# A helical minibinder against a gammaproteobacterial toxin

The target was a toxin from Gammaproteobacteria, or possibly one domain of it: MLSLNKHPLAEEDLIAIWIYGCETWSANQADHYFELLEAKINSLREFAGRYPLRSQFNPPIRICPHLSHIIIYTIDADTVTIIRVLHKTMNVEQRL

The starting design was an 81-residue minibinder: QSYEERLKEMEEKNKKLKKQIKTLKKYLKKPLKALKKAKKSGSSSSKKRAAKLSRRAAFLKRFLPYLMERYAVVEIAIKLQ

The two are predicted to dock like this:
């Protein structure tokens, strides 16, 4: 099972997602959405190779779609690094 | 990037962080109170609610120190300008 790190921007993305959910729906719904998102992120420790490397991006990244978001990550030796967690409608290149 | 633009960006960052910290503190208050109540009660329904609120409290307790440290670092950088 790989180690998991989060880039500071990914942590900020997650915090903003939770706050948005509280403001838009409810704290209970924000909790549920966050827990599902965190579970998917943690699953990459085992299944990180499931999503193809996308070399058209600079740097090259992997994208795991989940719910209304995409999880952008890289694999380096024993470590999965979460780079960003973006809404699926966002432009990936602008936010790398 | 000019000194004035960099300073403005740092000040805007800190305003955003301060709002986020305030929001997280607000949503952390209720779970902590409910956990104390569930500990005293011991009832099955009280324990289930406390477990749910414990999970919220756990990730908010992770988020809040992160944001507070970010705020402090940026505030120091602003003062050194």
């Amino acid at each position: 099972m790989l180690s998991l790190n989060k880039h500071p921007l990914a942590e900020e993305d997650l915090i903003a997602i939770w706050i948005y959910g509280c403001e838009t729906w409810s704290a209970n719904q924000a909790d549920h959405y966050f827990e599902l998102l965190e579970a998917k992120i943690n699953s990459l420790r085992e299944f990180a190779g499931r999503y193809p490397l996308r070399s058209q991006f600079n740097p090259p990244i992997r994208i795991c779609p989940h719910l209304s978001h995409i999880i952008i990550y890289t694999i380096d030796a024993d470590t999965v690094t979460i780079i960003r967690v973006l809404h699926k409608t966002m432009n990936v290149e602008q936010r790398l | 990037q000019s000194y004035e633009e960099r300073l403005k960006e740092m000040e805007e960052k800190n305003k955003k962080l301060k709002k986020q910290i305030k929001t997280l503190k607000k949503y952390l208050k209720k779970p902590l109170k409910a956990l104390k109540k569930a500990k005293k009660s011991g009832s099955s329904s009280s324990k289930k609610r406390a477990a749910k609120l414990s999970r919220r409290a756990a990730f908010l307790k992770r988020f809040l120190p992160y944001l507070m440290e970010r705020y402090a670092v940026v505030e120091i950088a602003i003062k050194l300008q």

The site was largely helical. Target residues I15, W18, I19 and F34 formed a hydrophobic patch, flanked by the acidic E11, E12, D31, E35 and E38. The binder laid two helices against it, with K13, Q20, T23, L24 and Y27 on helix 1, and R55, R56, F59, L60, R62, F63, Y66, L67 and R70 on helix 2.

All structures and binding effects described here were computed, not measured in a laboratory. Each mutant was made from the best design so far, called the incumbent, and compared with it.

## Helix 2 and the target's acidic side chains

According to the prediction, F59I made the binder better at holding the target. Binder F59 had rested against target W18, D31 and F34, and isoleucine kept D31 and F34 while letting go of W18. Meanwhile, binder F63 reached target W18 and binder Y66 packed against target P8. The smaller side chain may have left room for its neighbours to settle. F59I was carried forward.

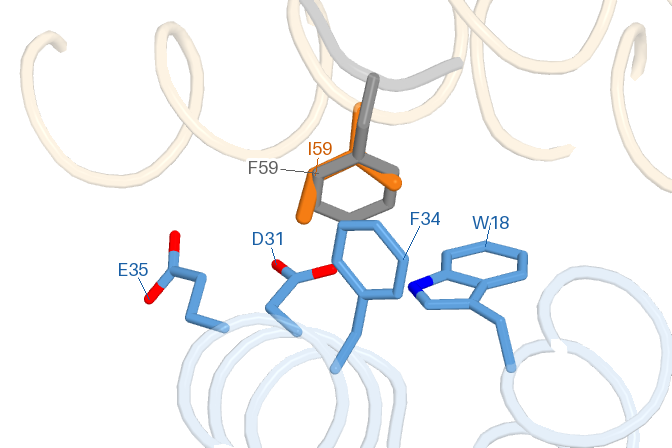
F59I beside target W18, D31, F34 and E35, with the old side chain in gray, the new one in orange and target residues in blue. Each close-up shows one of several predicted models, with close polar atoms joined by dashes; a bond that most other predictions lack is treated as absent in the text.

The R70F mutant was predicted to bind far less strongly than the incumbent. Binder R70 had formed a salt bridge with target E12, whereas phenylalanine only lay against it, and binder L24 lost touch with target I15. A nonpolar ring was probably a poor partner for the carboxylate. R70 stayed.

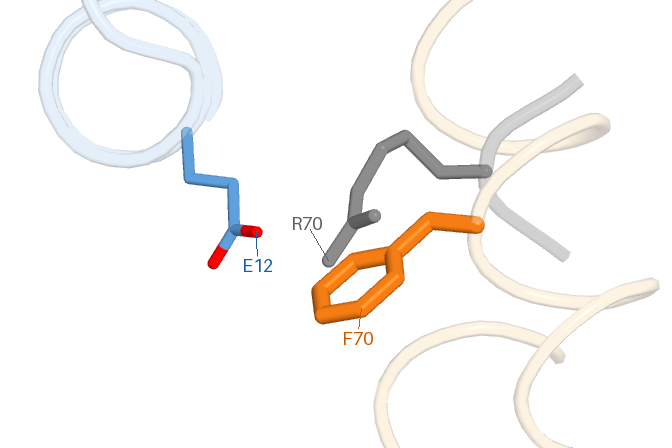
R70F next to target E12.

The binder carrying R56H underperformed the incumbent in modelled binding. Binder R56 had lain along target W18, A27 and D31, with a hydrogen bond to N28 and a salt bridge to D31. Histidine kept the packing and hydrogen-bonded to D31, but the salt bridge and the link to N28 disappeared. Being shorter and mostly neutral, it could apparently do only part of arginine's job, and the edit was dropped.

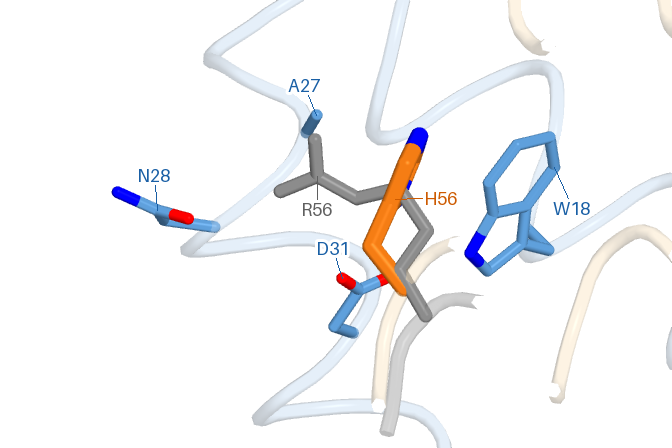
R56H among target W18, A27, N28 and D31.

## Helix 1 near target W18 and I19, helix 2 near target P8

Within the binder, Q20K decreased the predicted affinity and was not kept. Both glutamine and lysine packed against target I19, so the contacts did not explain the loss. One possibility is that a charge was costly to place beside a hydrophobic residue with no acid to pair with.

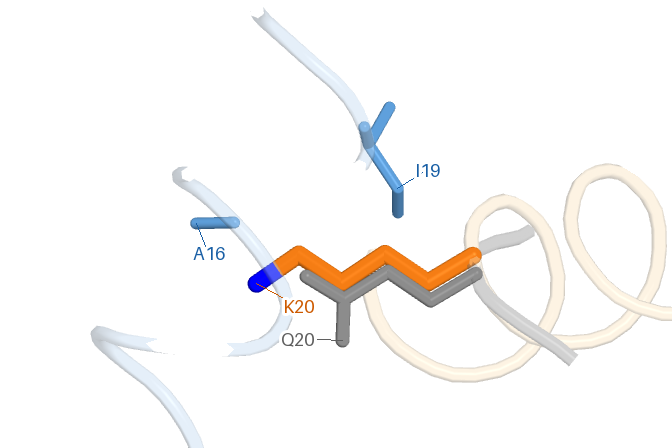
Q20K near target A16 and I19.

By the prediction, Y27L left the binder much worse at holding the target. Binder Y27 had spanned target W18, C22 and A27, but leucine fell short of A27. Other contacts shifted too, with binder T23 leaving target I19 and binder L24 leaving target I15. This suggests that the broad ring helped to seat helix 1 as a whole. Tyrosine was retained.

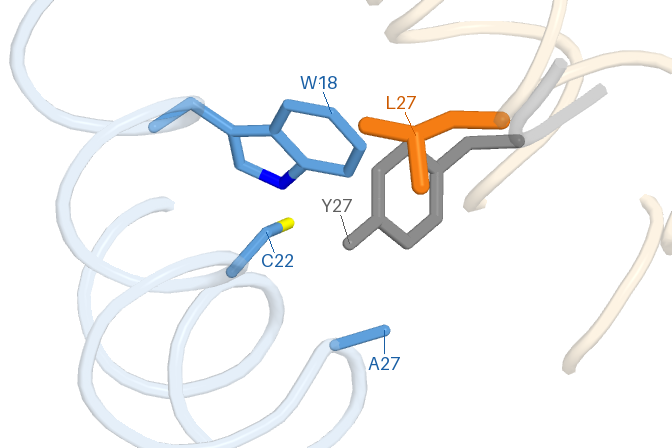
Y27L against target W18, C22 and A27.

For the Q20L mutant, computed binding was far weaker than the incumbent's. Leucine only grazed target I19, on which glutamine had rested, and binder Y27 slipped off target A27. A hydrophobic residue might seem the natural partner for isoleucine, but leucine's branched shape may have fitted less well than glutamine's longer, flexible chain. Q20 remained.

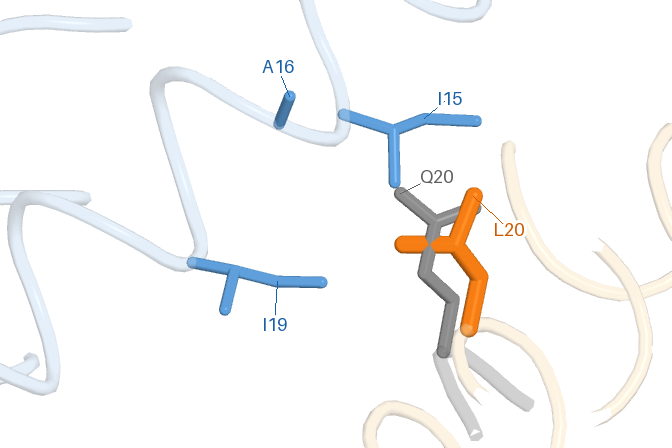
Q20L with target I15, A16 and I19.

On helix 2, the Y66N mutant fell short of the incumbent in predicted binding. Binder Y66 had packed against target P8 and E11 and hydrogen-bonded to the P8 backbone. Asparagine hardly reached E11, and binder L24 lost target I15. The small polar side chain probably left this stretch of the target uncovered, and the edit was discarded.

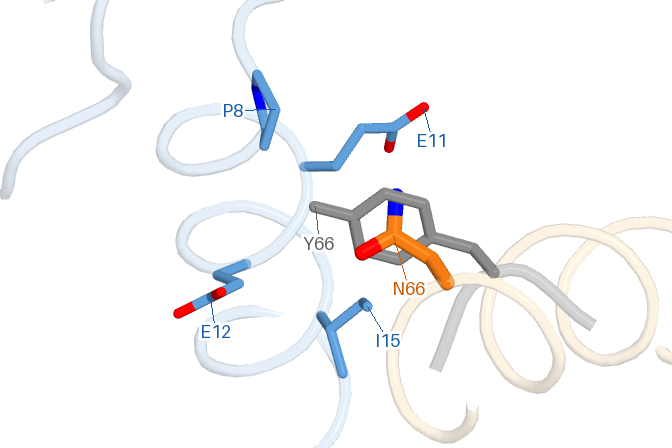
Y66N alongside target P8, E11, E12 and I15.

The Y27K edit sharply decreased the binder's expected affinity. Like leucine, lysine kept target W18 and C22 but missed target A27, and binder L24 again parted from target I15. Lysine is long, so reach alone seemed an inadequate substitute for the flat surface of a ring. The incumbent stood.

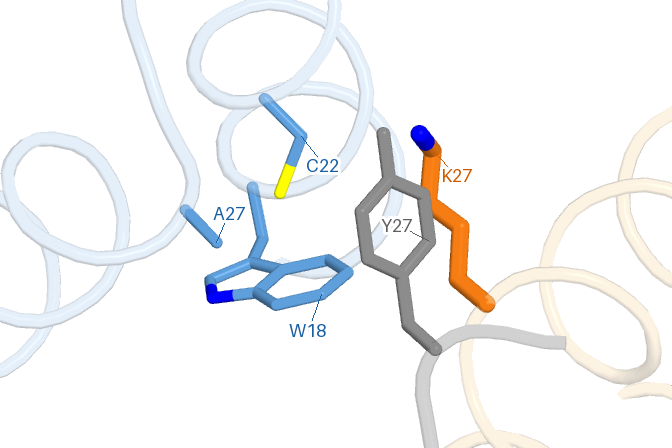
Y27K beside target W18, C22 and A27.

## The hydrophobic patch and its charged flanks

In the model, R55E made the binder far worse at holding the target. Binder R55 had formed a salt bridge with target E35, and glutamate put a negative charge close to that same acid. Binder I59 also lost target D31, and binder L24 lost target I15. Turning attraction into repulsion was the likely cause, and R55 was kept.

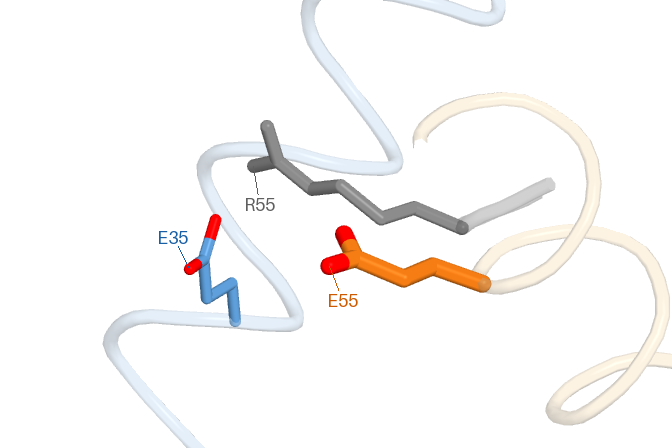
R55E next to target E35.

The L60I mutant was predicted to bind about as strongly as the incumbent. Isoleucine sat against target W18 as leucine had, while binder I59 gained target W18 and binder L24 lost target I15. The position appeared to tolerate a different branching pattern at the same size. With no clear gain, L60 stayed.

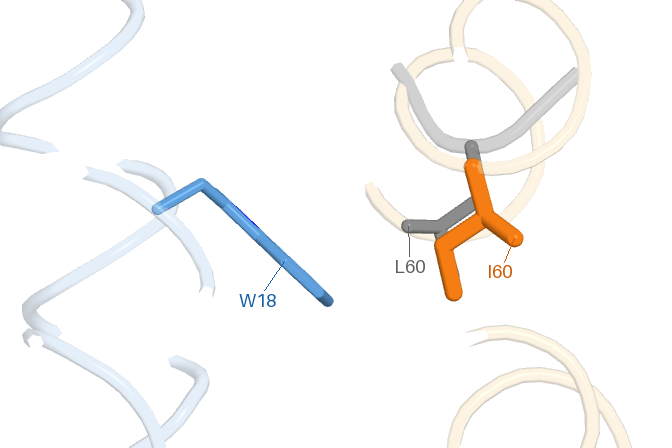
L60I against target W18.

The binder carrying L24H trailed far behind the incumbent in modelled binding and was set aside. Binder L24 had nestled among target I15, W18 and I19. The mutant could not be placed reliably on the target, so there were no new contacts to interpret. Burying a polar ring among hydrophobic side chains was plausibly the problem.

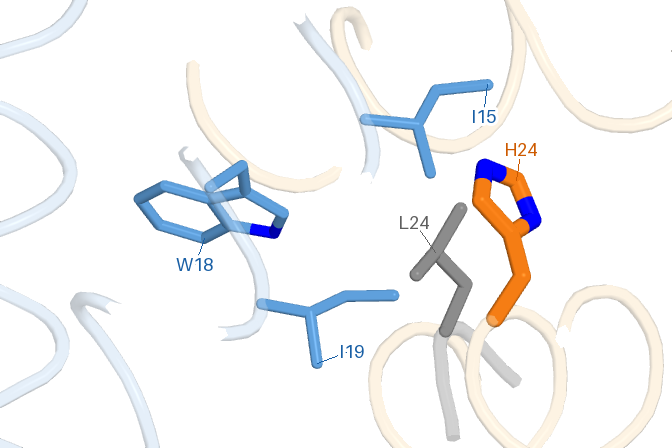
L24H with target I15, W18 and I19.

Also on helix 1, Y27M greatly lowered the predicted affinity. Methionine touched target W18 and C22 but not A27, and binder T23 and L24 lost target I19 and I15, respectively. Branched, charged and flexible nonpolar replacements had now all missed target A27 and fared similarly, which pointed to the size and shape of tyrosine. Y27 was retained.

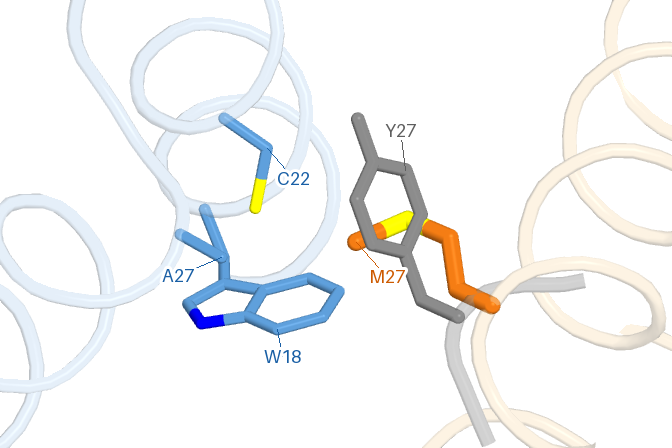
Y27M near target W18, C22 and A27.

According to the prediction, F63I made the binder much worse at holding the target. Binder F63 had bridged target I15, W18 and F34, in the heart of the hydrophobic patch. No trustworthy bound arrangement emerged with isoleucine, which was perhaps too small to span those residues, and F63 stayed. The same substitution had helped at binder position 59, only a helical turn away.

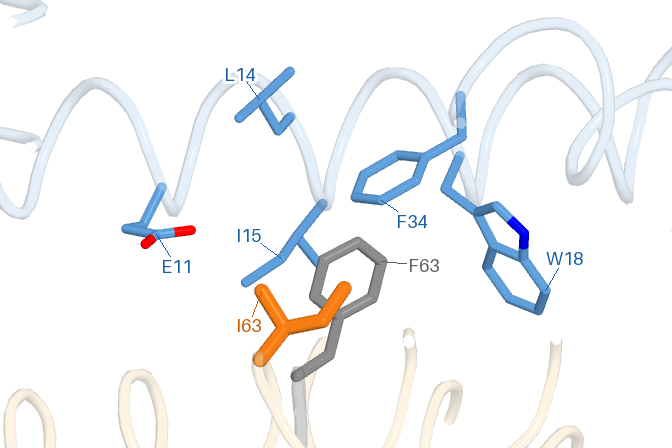
F63I among target E11, L14, I15, W18 and F34.

The R70D mutant was computed to bind less strongly than the incumbent and was dropped. Aspartate replaced the salt bridge to target E12 with a like charge, and binder K13 lost its own bridge to E12. Both edits at position 70 were consistent with a preference for positive charge, although the contacts did not explain why aspartate cost less than phenylalanine.

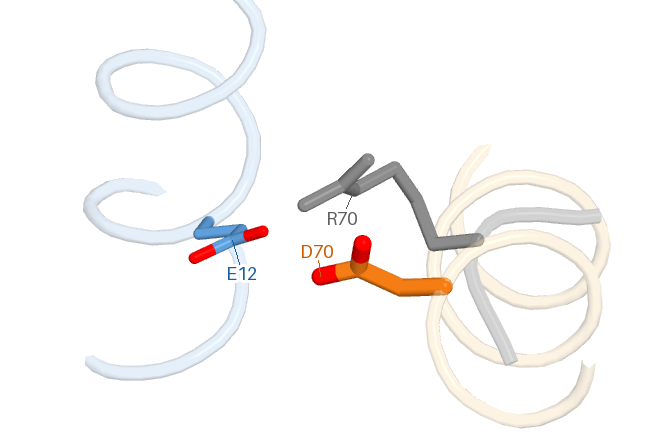
R70D beside target E12.

With L60F, the binder underperformed the incumbent by a wide margin in predicted binding. Leucine had leaned on target W18, but the mutant's placement was too uncertain to assign contacts. Since isoleucine had been tolerated, the likeliest reading is that the larger ring crowded the space beside the tryptophan. L60 remained.

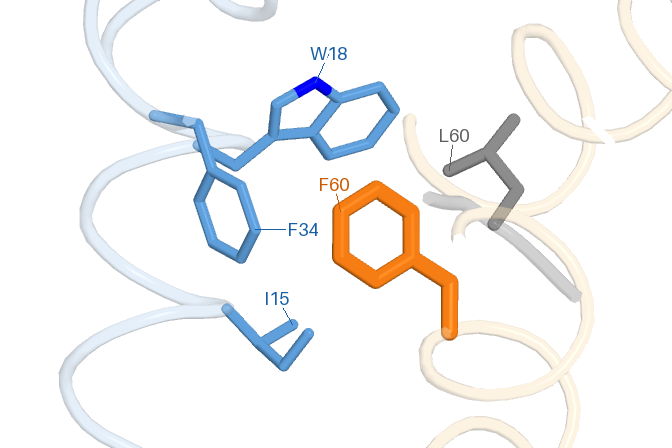
L60F with target I15, W18 and F34.

The R56W edit caused a large drop in modelled affinity. Tryptophan preserved the packing against target W18, A27 and D31 but made neither the hydrogen bond to N28 nor the salt bridge to D31. Binder R55 picked up a bridge to D31, though several packing contacts elsewhere were lost. Together with R56H, this suggested that arginine's charged, hydrogen-bonding tip mattered beyond its bulk. R56 was kept.

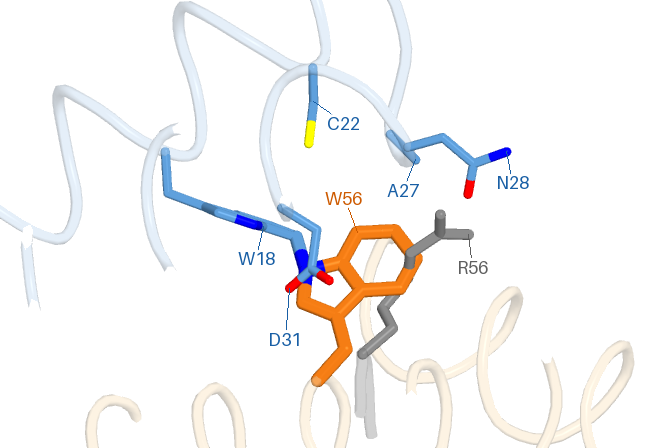
R56W among target W18, C22, A27, N28 and D31.

## Around target E12 and I15

By the prediction, L67A made the binder better at holding the target. Binder L67 had packed against target I15, which alanine scarcely brushed. However, binder I59 gained target W18, and binder F63 extended to target L14. Trimming this side chain may have let helix 2 sit more snugly on the patch. L67A joined F59I in the incumbent.

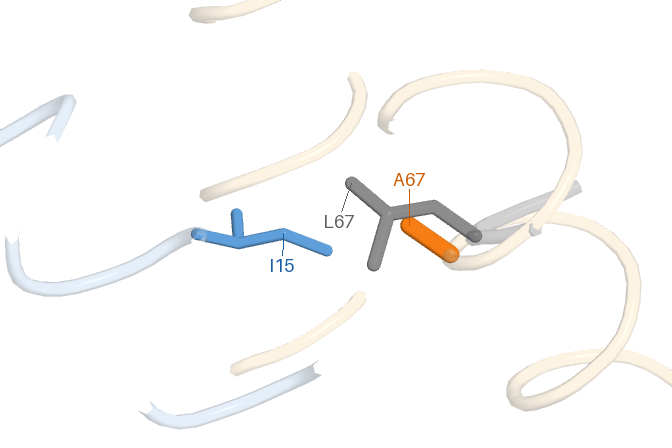
L67A next to target I15.

The K13M mutant was expected to bind less strongly than this incumbent. Binder K13 had formed a salt bridge with target E12, whereas methionine made only glancing contact. The two side chains are similar in length, so the missing charge was the probable cause. K13 stayed.

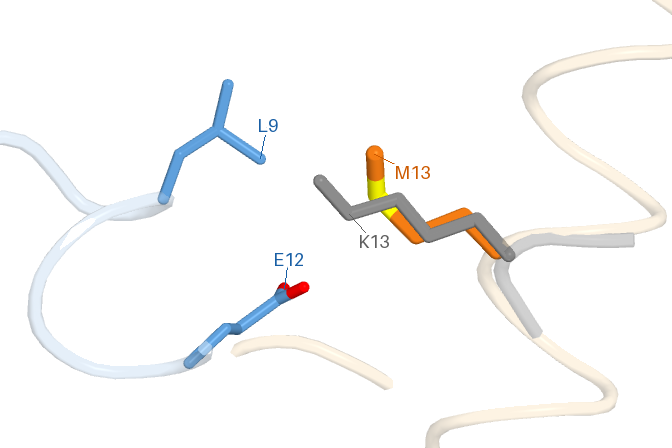
K13M near target L9 and E12.

The binder carrying Y66I outperformed the incumbent in predicted binding. In the incumbent, binder Y66 lay against target P8 and E11, without its earlier backbone hydrogen bond. Isoleucine kept E11 and exchanged P8 for I15. Given the earlier result with asparagine, the benefit probably came from nonpolar packing at the edge of the patch, rather than from smaller size alone. Y66I was adopted.

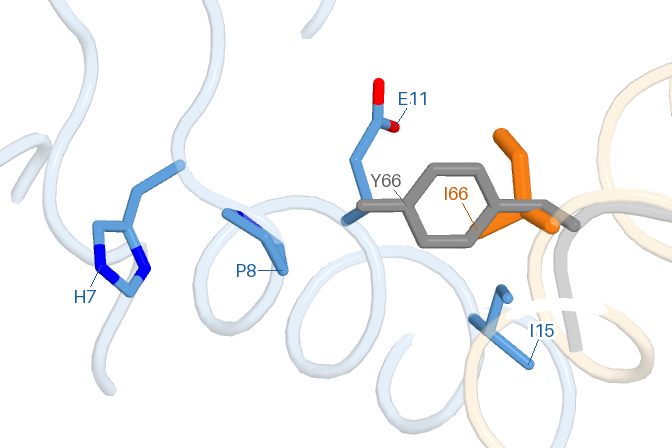
Y66I alongside target H7, P8, E11 and I15.

## The interface as a whole

The best design was F59I+L67A+Y66I. It was predicted to bind far better than the starting design, and its interface was modelled with confidence.

Its sequence was: QSYEERLKEMEEKNKKLKKQIKTLKKYLKKPLKALKKAKKSGSSSSKKRAAKLSRRAAILKRFLPIAMERYAVVEIAIKLQ

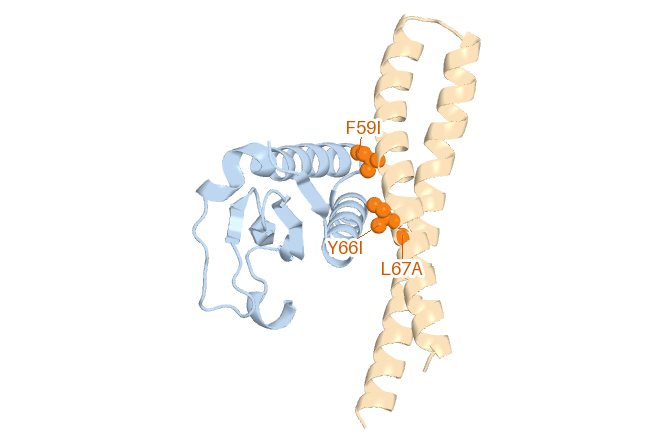
The whole final complex, with the target in pale blue, the binder in pale orange and the side chains changed by F59I+L67A+Y66I as orange spheres.

The predictions favored a closely fitted hydrophobic core over target I15, W18, I19 and F34. On the binder, that meant leucine at 24, tyrosine at 27, phenylalanine at 63, and leucine or isoleucine at 60. Around this core they preferred smaller nonpolar side chains than the design began with: isoleucine at 59 and 66, and alanine at 67. At 20, glutamine suited target I19 better than lysine or leucine did.

On the acidic flanks, the predictions favored positive charge, with binder K13 and R70 facing target E12, and binder R56 engaging target D31 and N28. Arginine was also preferred to glutamate at 55, although its bridge to target E35 was absent from the final model. Binder R62 paired with target E11 and E38 but was never varied, so its contribution remained untested.

The changes to avoid, by these predictions, were placing acids opposite the target's acids, trading salt bridges for neutral side chains, putting histidine at 24 or asparagine at 66, removing the rings at 27 and 63, and adding a ring at 60.